# Reading a nanobody's interface with an XRE family regulator, swap by swap

Here is our target, an XRE family transcriptional regulator from Eubacteriaceae, possibly just one domain of it: MRKTLIKRMIDEDITNSDLAKTIGVTERTVKNKISGELDFKLSEVLKIRNKHFPKEKIEALFEDFPDKQSDKFNTAHTCS

And here is our starting binder, a nanobody: EVQLVESGGGLVQAGGSLRLSCVASGITSPFDFAAWYRQPPGNERDWVATIYDGRTIYADSVKGRFTVSRDNAKNTLYLQMNSLEPEDTATYYCWDQSNRIWGQGTLVTVSS

Computed backbone of the complex, before any changes:
């Protein structure tokens, strides 16, 4: 569960629909990414921060790990 | 016609329990994305807890003492407050993010 992101969405009156439009996915997909069923891509993280939360640091906004494996955001993988 | 009505506030002794209700009317699927806030007298409104897609998140100050739940059949969001402290004294508000509507608030006073 992306707790910090959810809290900021309430504070800034940002809905699941707003995020879905920003990153080009469905609202259900947004919910799955926020709950931890799916991961955010780095490009999606950048679009969300830059459009909706420009005063927030990415690492603070996406610091919380969902209840599943969300290490892909913080984990160096193939490219590495 | 869409409204949220909180109830269950009142005066309670420290260490006591209280259950707040927030009843939604005029909408069919309330509380998919919703929150409880509180505003202590003379202070800013503080976030308390959120329900998001059936999962719950709590402010550190209330974690382990407060529980959010919902009853979809009754269009009601609950806040169960246990082990109340004087610092929990505030007006409590429910917020439905999907419908962008606040309740009017219910006052909780915790006496020592």
């Amino acid at each position: 569960m992306r707790k910090t992101l959810i809290k900021r969405m309430i504070d800034e009156d940002i809905t699941n629909s707003d995020l879905a439009k920003t990153i080009g996915v469905t609202e259900r997909t947004v919910k799955n990414k926020i709950s931890g069923e799916l991961d955010f891509k780095l490009s999606e993280v950048l679009k969300i921060r830059n459009k909706h939360f420009p005063k927030e640091k990415i690492e603070a906004l996406f610091e919380d790990f969902p209840d599943k494996q969300s290490d892909k955001f913080n984990t160096a993988h193939t490219c590495s | 016609e869409v409204q949220l009505v909180e109830s269950g506030g009142g005066l309670v002794q420290a260490g006591g329990s209280l259950r707040l209700s927030c009843v939604a009317s005029g909408i069919t699927s309330p509380f998919d994305f919703a929150a409880w806030y509180r505003q202590p007298p003379g202070n800013e409104r503080d976030w308390v807890a959120t329900i998001y897609d059936g999962r719950t998140i709590y402010a550190d100050s209330v974690k382990g003492r407060f529980t959010v739940s919902r009853d979809n059949a009754k269009n009601t969001l609950y806040l169960q407050m246990n082990s109340l402290e004087p610092e929990d004294t505030a007006t409590y508000y429910c917020w439905d993010q999907s419908n962008r509507i606040w309740g009017q608030g219910t006052l909780v006073t915790v006496s020592s």

We number residues sequentially along each chain, with no antibody scheme. Every structure and outcome you'll meet is computed, a prediction of binding rather than a measurement.

The site is mostly helical. The target's I6, M9 and I10 form a hydrophobic patch, which the binder meets with F33, T50 and their neighbours. Nearby, the binder's D32 pairs with the target's K31, and its R100 with the target's D13 and D18.

We compare each mutant with the parent sequence, the best design up to that point. Swaps are always in the binder.

## D32E/Y52N

We begin with D32E/Y52N, and the predicted verdict is a severely impaired binder. In the parent, CDR1's D32 forms a salt bridge with the target's K31. CDR2's Y52 lies against the target's I6, N16, K31 and I34, and hydrogen-bonds to N16. The mutant has no reliable placement, and we can't divide the blame between the swaps.

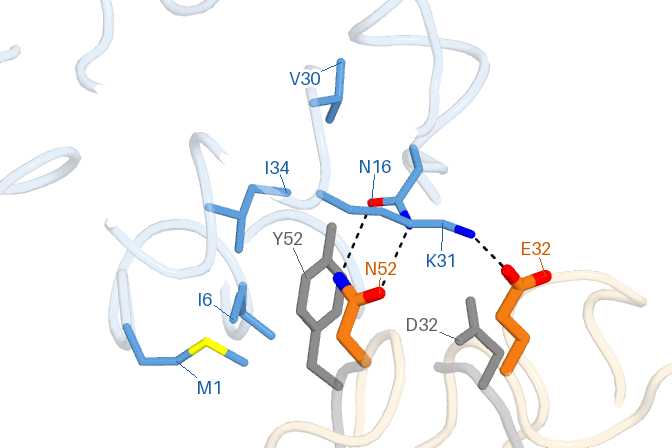
D32E/Y52N near the target's I6, N16, K31 and I34, with old side chains gray, new ones orange and target residues blue. Dashes in these pictures mark polar contacts in a single prediction; the discussion ignores those that don't recur across predictions.

## Y52S

Against the parent sequence, Y52S likely loses on binding, and heavily. Serine keeps a hydroxyl but gives up the ring, and no dependable complex emerges. Presumably so short a side chain cannot span the target's surface from I6 to I34.

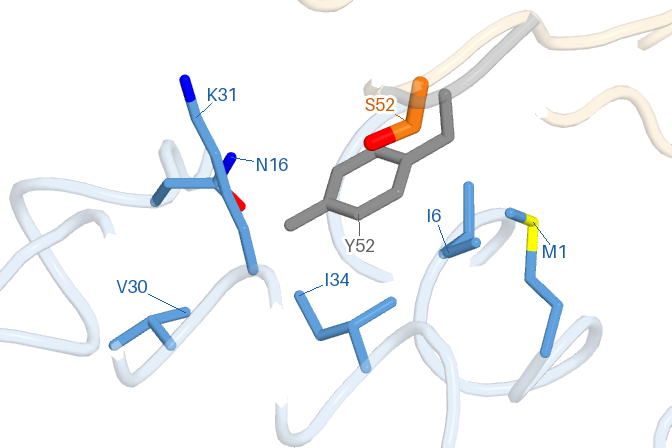
Y52S beside the target's I6, N16, K31 and I34.

## D32Y

With D32Y, the predicted hold on the target is far looser than the parent's. Tyrosine is bulky and neutral, so it cannot reproduce the salt bridge to the target's K31. The binder's position becomes uncertain, perhaps through lost charge, crowding or both.

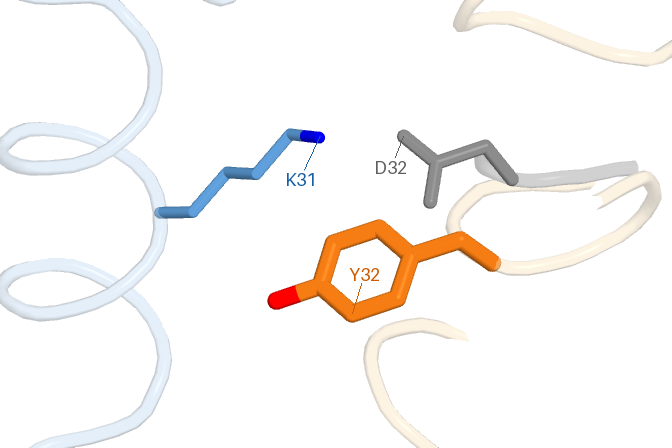
D32Y and the target's K31.

## T50Y/I57L

For T50Y/I57L, the computed verdict is a badly impaired binder. Both positions lie in CDR2: T50 rests on the target's I6 and I10, and I57 on its M1, K3 and I6. The mutant finds no convincing fit. A ring at 50 may be too large, but the leucine could also contribute.

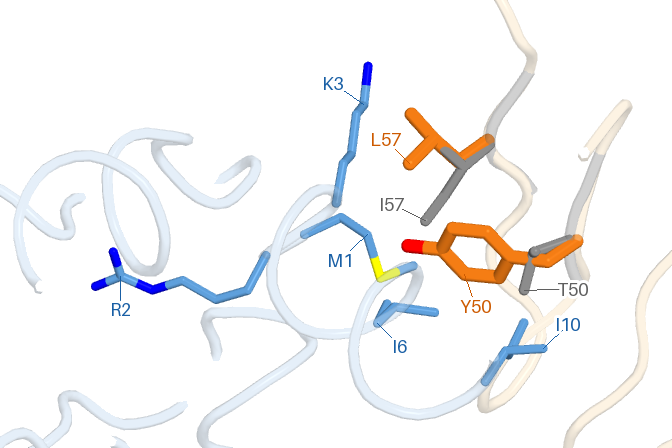
T50Y/I57L laid onto the parent's pose, near the target's M1, K3, I6 and I10.

## D32W

D32W likely loses to the parent on binding by a wide margin. Again a large aromatic replaces the acid facing the target's K31, and again we get no trustworthy arrangement. Extra surface apparently cannot stand in for a compact charge partner.

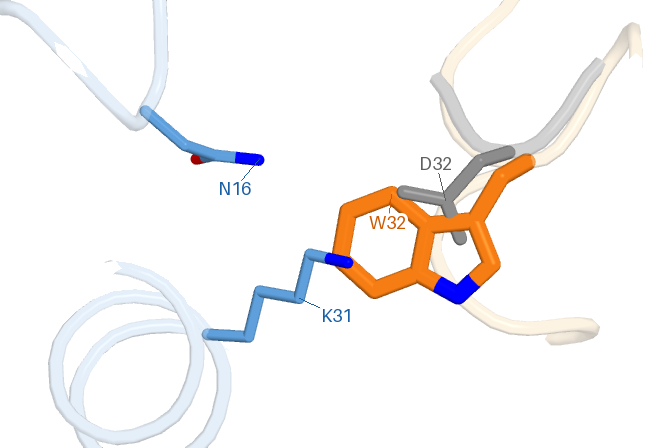
D32W laid onto the parent's pose, with the target's N16 and K31.

## Y52L

Judged against the parent, the Y52L mutant's modelled grip is much looser. Leucine could suit the target's I6 and I34, but it has neither a flat ring nor a hydroxyl for N16. The docking becomes unreliable, suggesting that hydrophobicity alone is not enough.

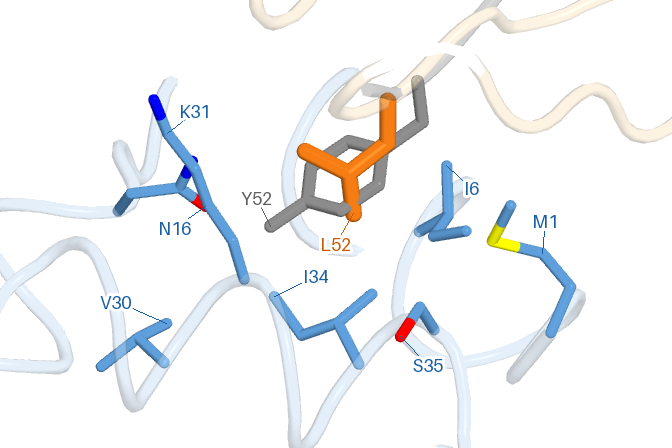
Y52L among the target's I6, N16, K31 and I34.

## T50R

Next comes T50R, predicted to be a greatly impaired binder. We trade a small residue against the target's I6 and I10 for a long cation, and no credible complex forms. Charge probably sits poorly on that greasy patch, especially near the target's K7.

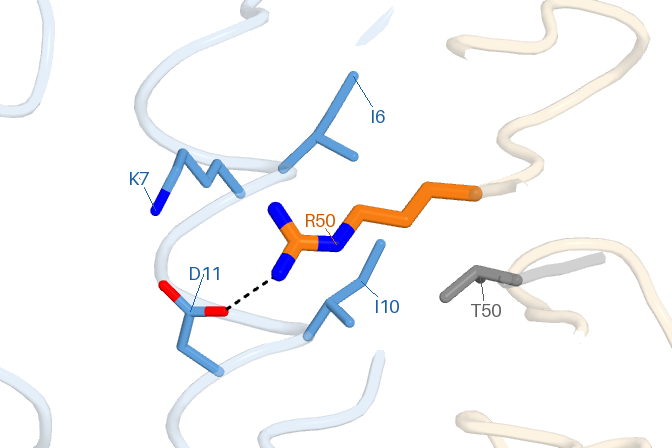
T50R facing the target's I6, K7, I10 and D11.

## D32E/D53E

Against the parent sequence, D32E/D53E likely loses on binding. D32 bridges to the target's K31, which CDR2's D53 only grazes. Both swaps keep the charge and add a methylene, yet the placement is uncertain. Reach may matter as well as charge, though we can't say at which position.

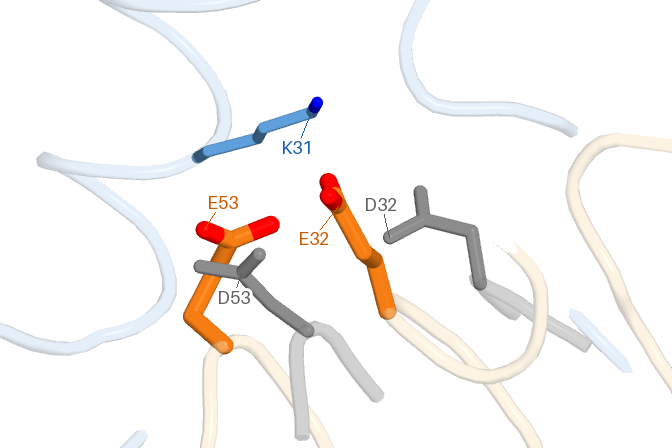
D32E/D53E around the target's K31.

## T50I

With T50I, the predicted hold on the target is firmer. Isoleucine keeps threonine's branching but replaces its hydroxyl with hydrocarbon, which plausibly suits the patch. Where threonine met the target's I6 and I10, it meets just I6, and the binder's I57 leaves that residue.

Elsewhere, the binder's Y52 gains the target's M1, W102 gains I10, and Q97 hydrogen-bonds to the backbone of N16. The benefit may come from this wider settling. T50I joins the parent sequence.

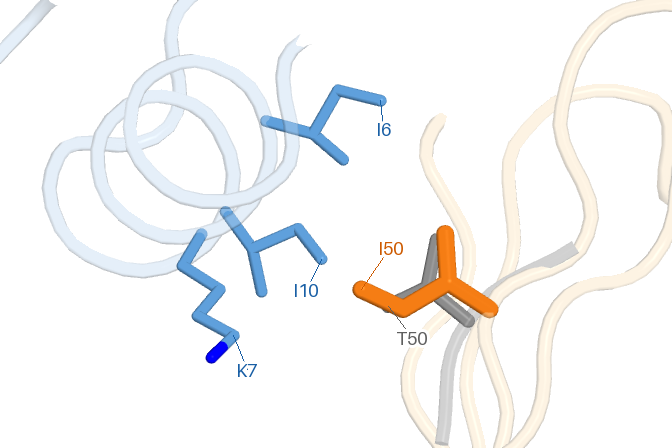
T50I beside the target's I6, K7 and I10.

## R55H

For R55H, the predicted verdict is an improved binder. This CDR2 position touches the target's M1 before and after, but the pose shifts. The binder's I50 moves from the target's I6 to K7, I57 regains I6, and Q97 gains a hydrogen bond to M9's backbone. Meanwhile Y52 leaves the target's K31, and W95 leaves I10.

That exchange doesn't clearly explain the gain. We carry R55H forward with T50I.

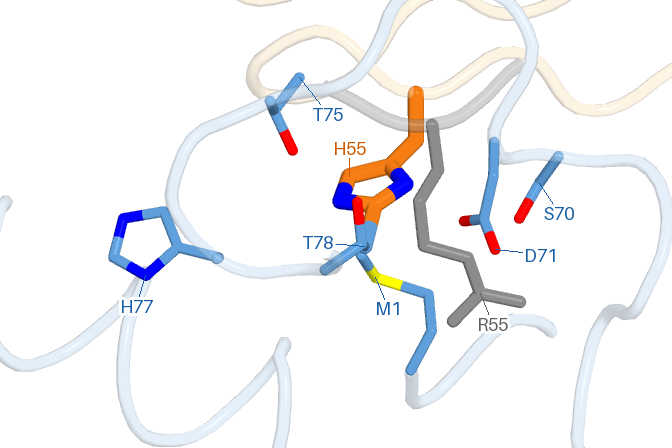
R55H with the old binder laid onto the new pose, near the target's M1, D71 and H77.

## D32L/Y52F

Against this new parent, D32L/Y52F likely loses on binding. Leucine makes no lasting contact, although the binder's D53 takes up a salt bridge to the target's K31. Phenylalanine lies against the target's I6, N16, K31 and I34, but cannot hydrogen-bond to N16. The ring may help preserve a defined complex, and either lost polar contact could account for the decline.

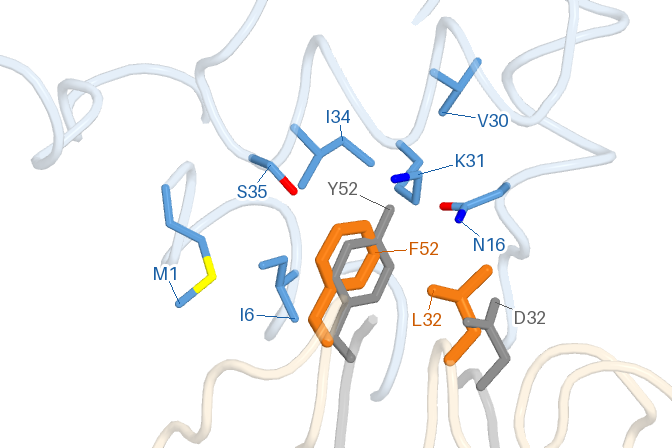
D32L/Y52F near the target's I6, N16, K31 and I34.

## T56V/S98G

The T56V/S98G mutant's computed hold is neither firmer nor looser than the parent's. The pose shifts, and CDR2's position 56, previously without a stable contact, now meets the target's F73 and makes a backbone-to-backbone hydrogen bond with D71. In CDR3, position 98 loses its light touch on the target's T15. New contacts need not mean progress, and we keep the parent.

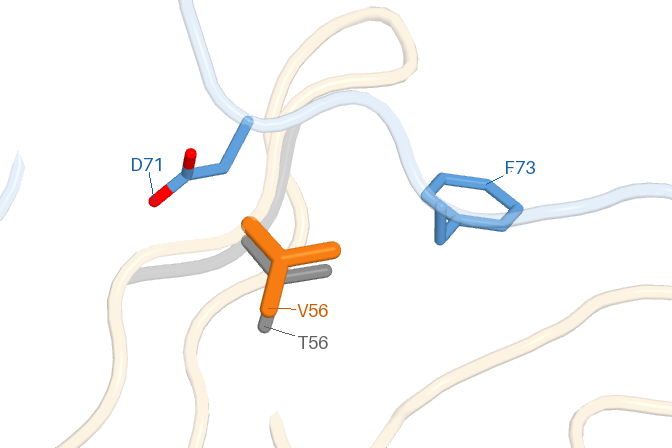
T56V with the target's D71 and F73.

## Y52S/Q97I

For Y52S/Q97I, the modelled verdict is a severely impaired binder, with no dependable placement. In the parent, CDR3's Q97 hydrogen-bonds to the backbone of the target's M9 and I14, which an isoleucine side chain cannot do. But Y52S was already very damaging alone, so we learn little about Q97I itself.

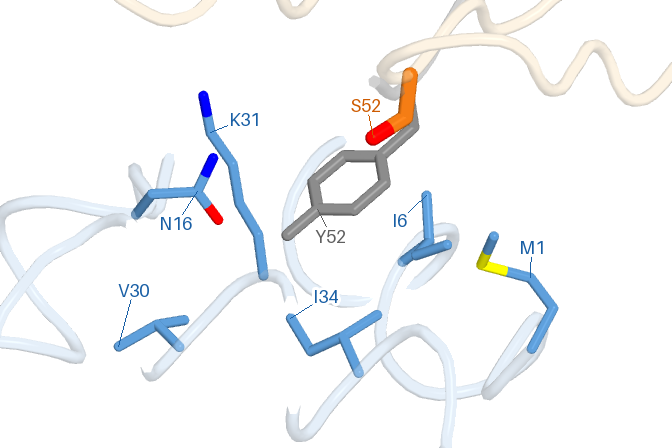
Y52S in the mutant laid onto the parent's pose, near the target's I6, N16, K31 and I34.

## H55L

H55L likely loses to the parent on binding. Leucine still contacts the target's M1, the pose shifts, and the binder's I57 picks up the target's K7. A hydrophobic residue looks a natural partner for methionine, and these contacts don't tell us why it does worse.

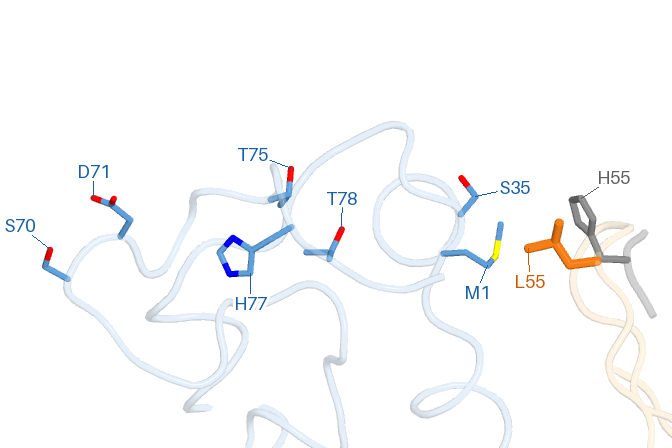
H55L near the target's M1, D71 and H77.

## I50V

Judged against the parent, the I50V mutant's predicted grip is looser. Isoleucine rests against the target's K7 and I10, whereas valine, one carbon smaller, only brushes I6 and I10 in a shifted pose. This spot seems to need enough hydrocarbon to fill it.

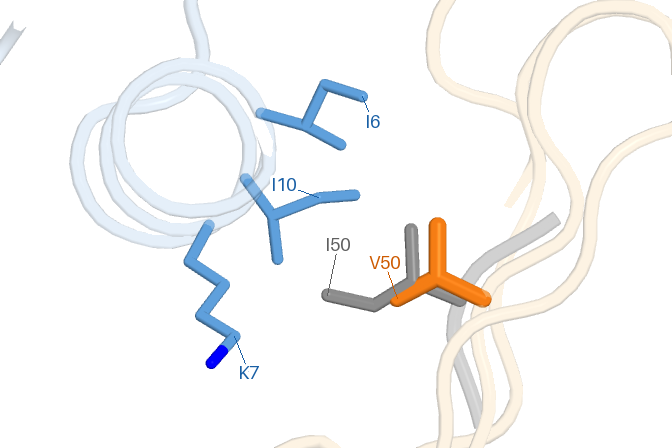
I50V facing the target's I6, K7 and I10.

## A35L/H55R

For A35L/H55R, the computed verdict is an improved binder. In CDR1, alanine hardly reaches the target's I10, while leucine settles against it. The restored arginine keeps contact with the target's M1. The binder's D32 now also leans on the target's K31 and I57 gains M1, while I50 leaves K7 and I57 leaves I6.

Filling the space beside I10 is a tempting explanation, since histidine beat arginine earlier, but no mutant tests A35L alone. Both swaps enter the parent sequence.

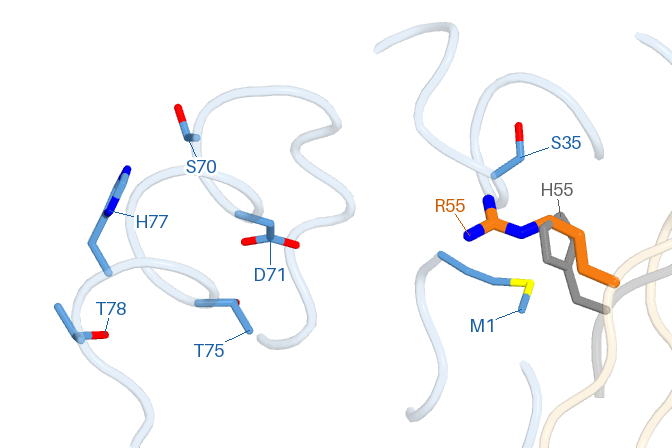
H55R near the target's M1, D71 and H77.

## R100Y

Against the updated parent, R100Y likely loses a great deal of binding. CDR3's arginine forms salt bridges with the target's D13 and D18 and hydrogen-bonds to D13's backbone. Tyrosine merely lies against D13, and the binder's D32 loses its close packing with the target's K31. Those acids appear to need a positive partner.

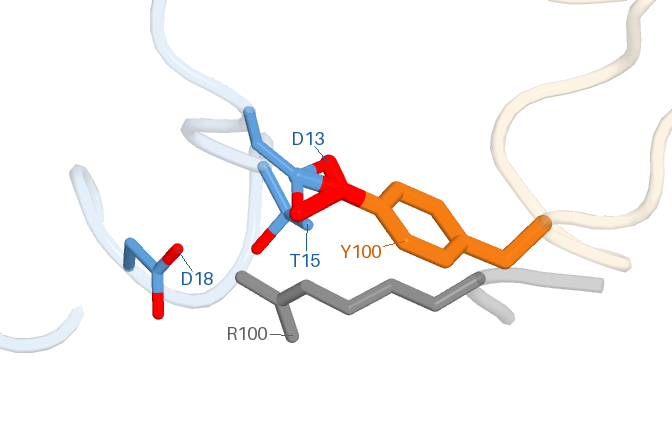
R100Y beside the target's D13, T15 and D18.

## D53P

With D53P, the expected hold on the target is far looser. In this parent, D53 forms a salt bridge with the target's R28 and rests against K31. Proline removes the charge and constrains the CDR2 backbone, and either could explain why no convincing complex remains.

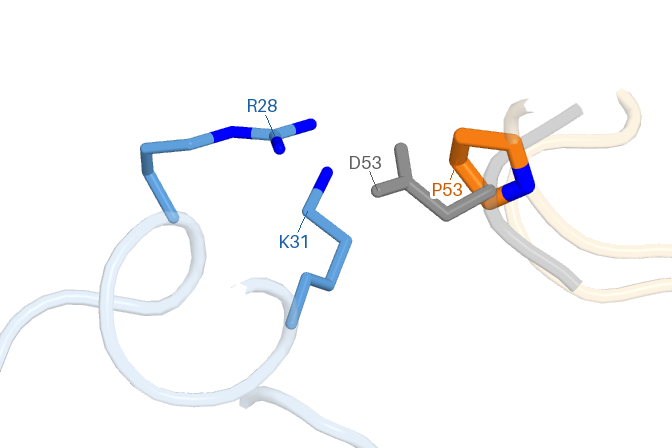
D53P laid onto the parent's pose, with the target's R28 and K31.

## L35H

For L35H, the predicted verdict is a badly impaired binder. Leucine nestles against the target's I10, and with histidine the docking becomes unreliable. A rigid, polar ring probably fits poorly in this hydrophobic spot.

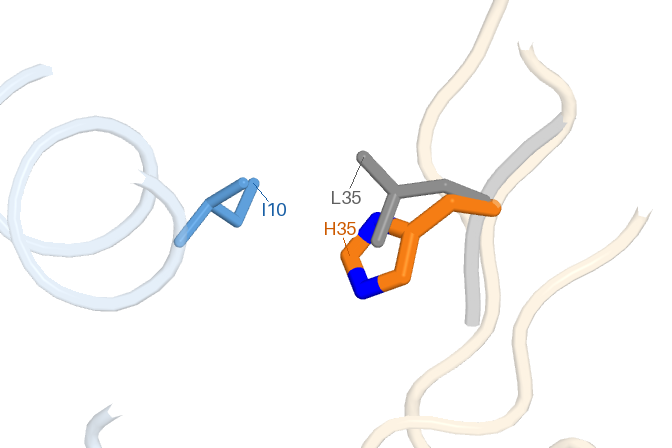
L35H laid onto the parent's pose, beside the target's I10.

## What this target wants from a binder

Our best design overall is the A35L/H55R mutant: EVQLVESGGGLVQAGGSLRLSCVASGITSPFDFALWYRQPPGNERDWVAIIYDGRTIYADSVKGRFTVSRDNAKNTLYLQMNSLEPEDTATYYCWDQSNRIWGQGTLVTVSS

Because position 55 has returned to arginine, it differs from the start only by A35L/T50I. It is predicted to bind far better than the start, with a confidently modelled interface.

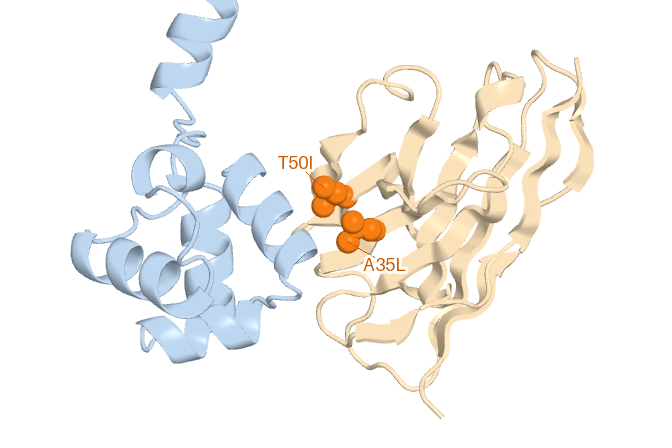
The whole final complex, with the target pale blue, the binder pale orange and the side chains that differ from the start as orange spheres.

The predictions favor a snug hydrophobic cover over the target's I6, M9 and I10. The binder's F33 spans that patch, while leucine at 35 and isoleucine at 50 meet I10. They also favor tyrosine at 52, with its ring between the target's I6 and I34 and a hydrogen bond to N16.

Around this centre, they favor complementary charges: the binder's D32 and D53 facing the target's K31 and R28, and its R100 facing D13 and D18. The binder's Q97 bonds to the target's backbone, and W47 and I57 cover the target's K7, M1 and K3, though none of these is tested alone. At 55, both arginine and histidine feature in improved designs.

What the predictions discourage is histidine at 35, arginine or the smaller valine at 50, leucine at 55, and giving up the ring at 52. They also argue against large aromatics at 32, proline at 53, and losing the positive charge at 100.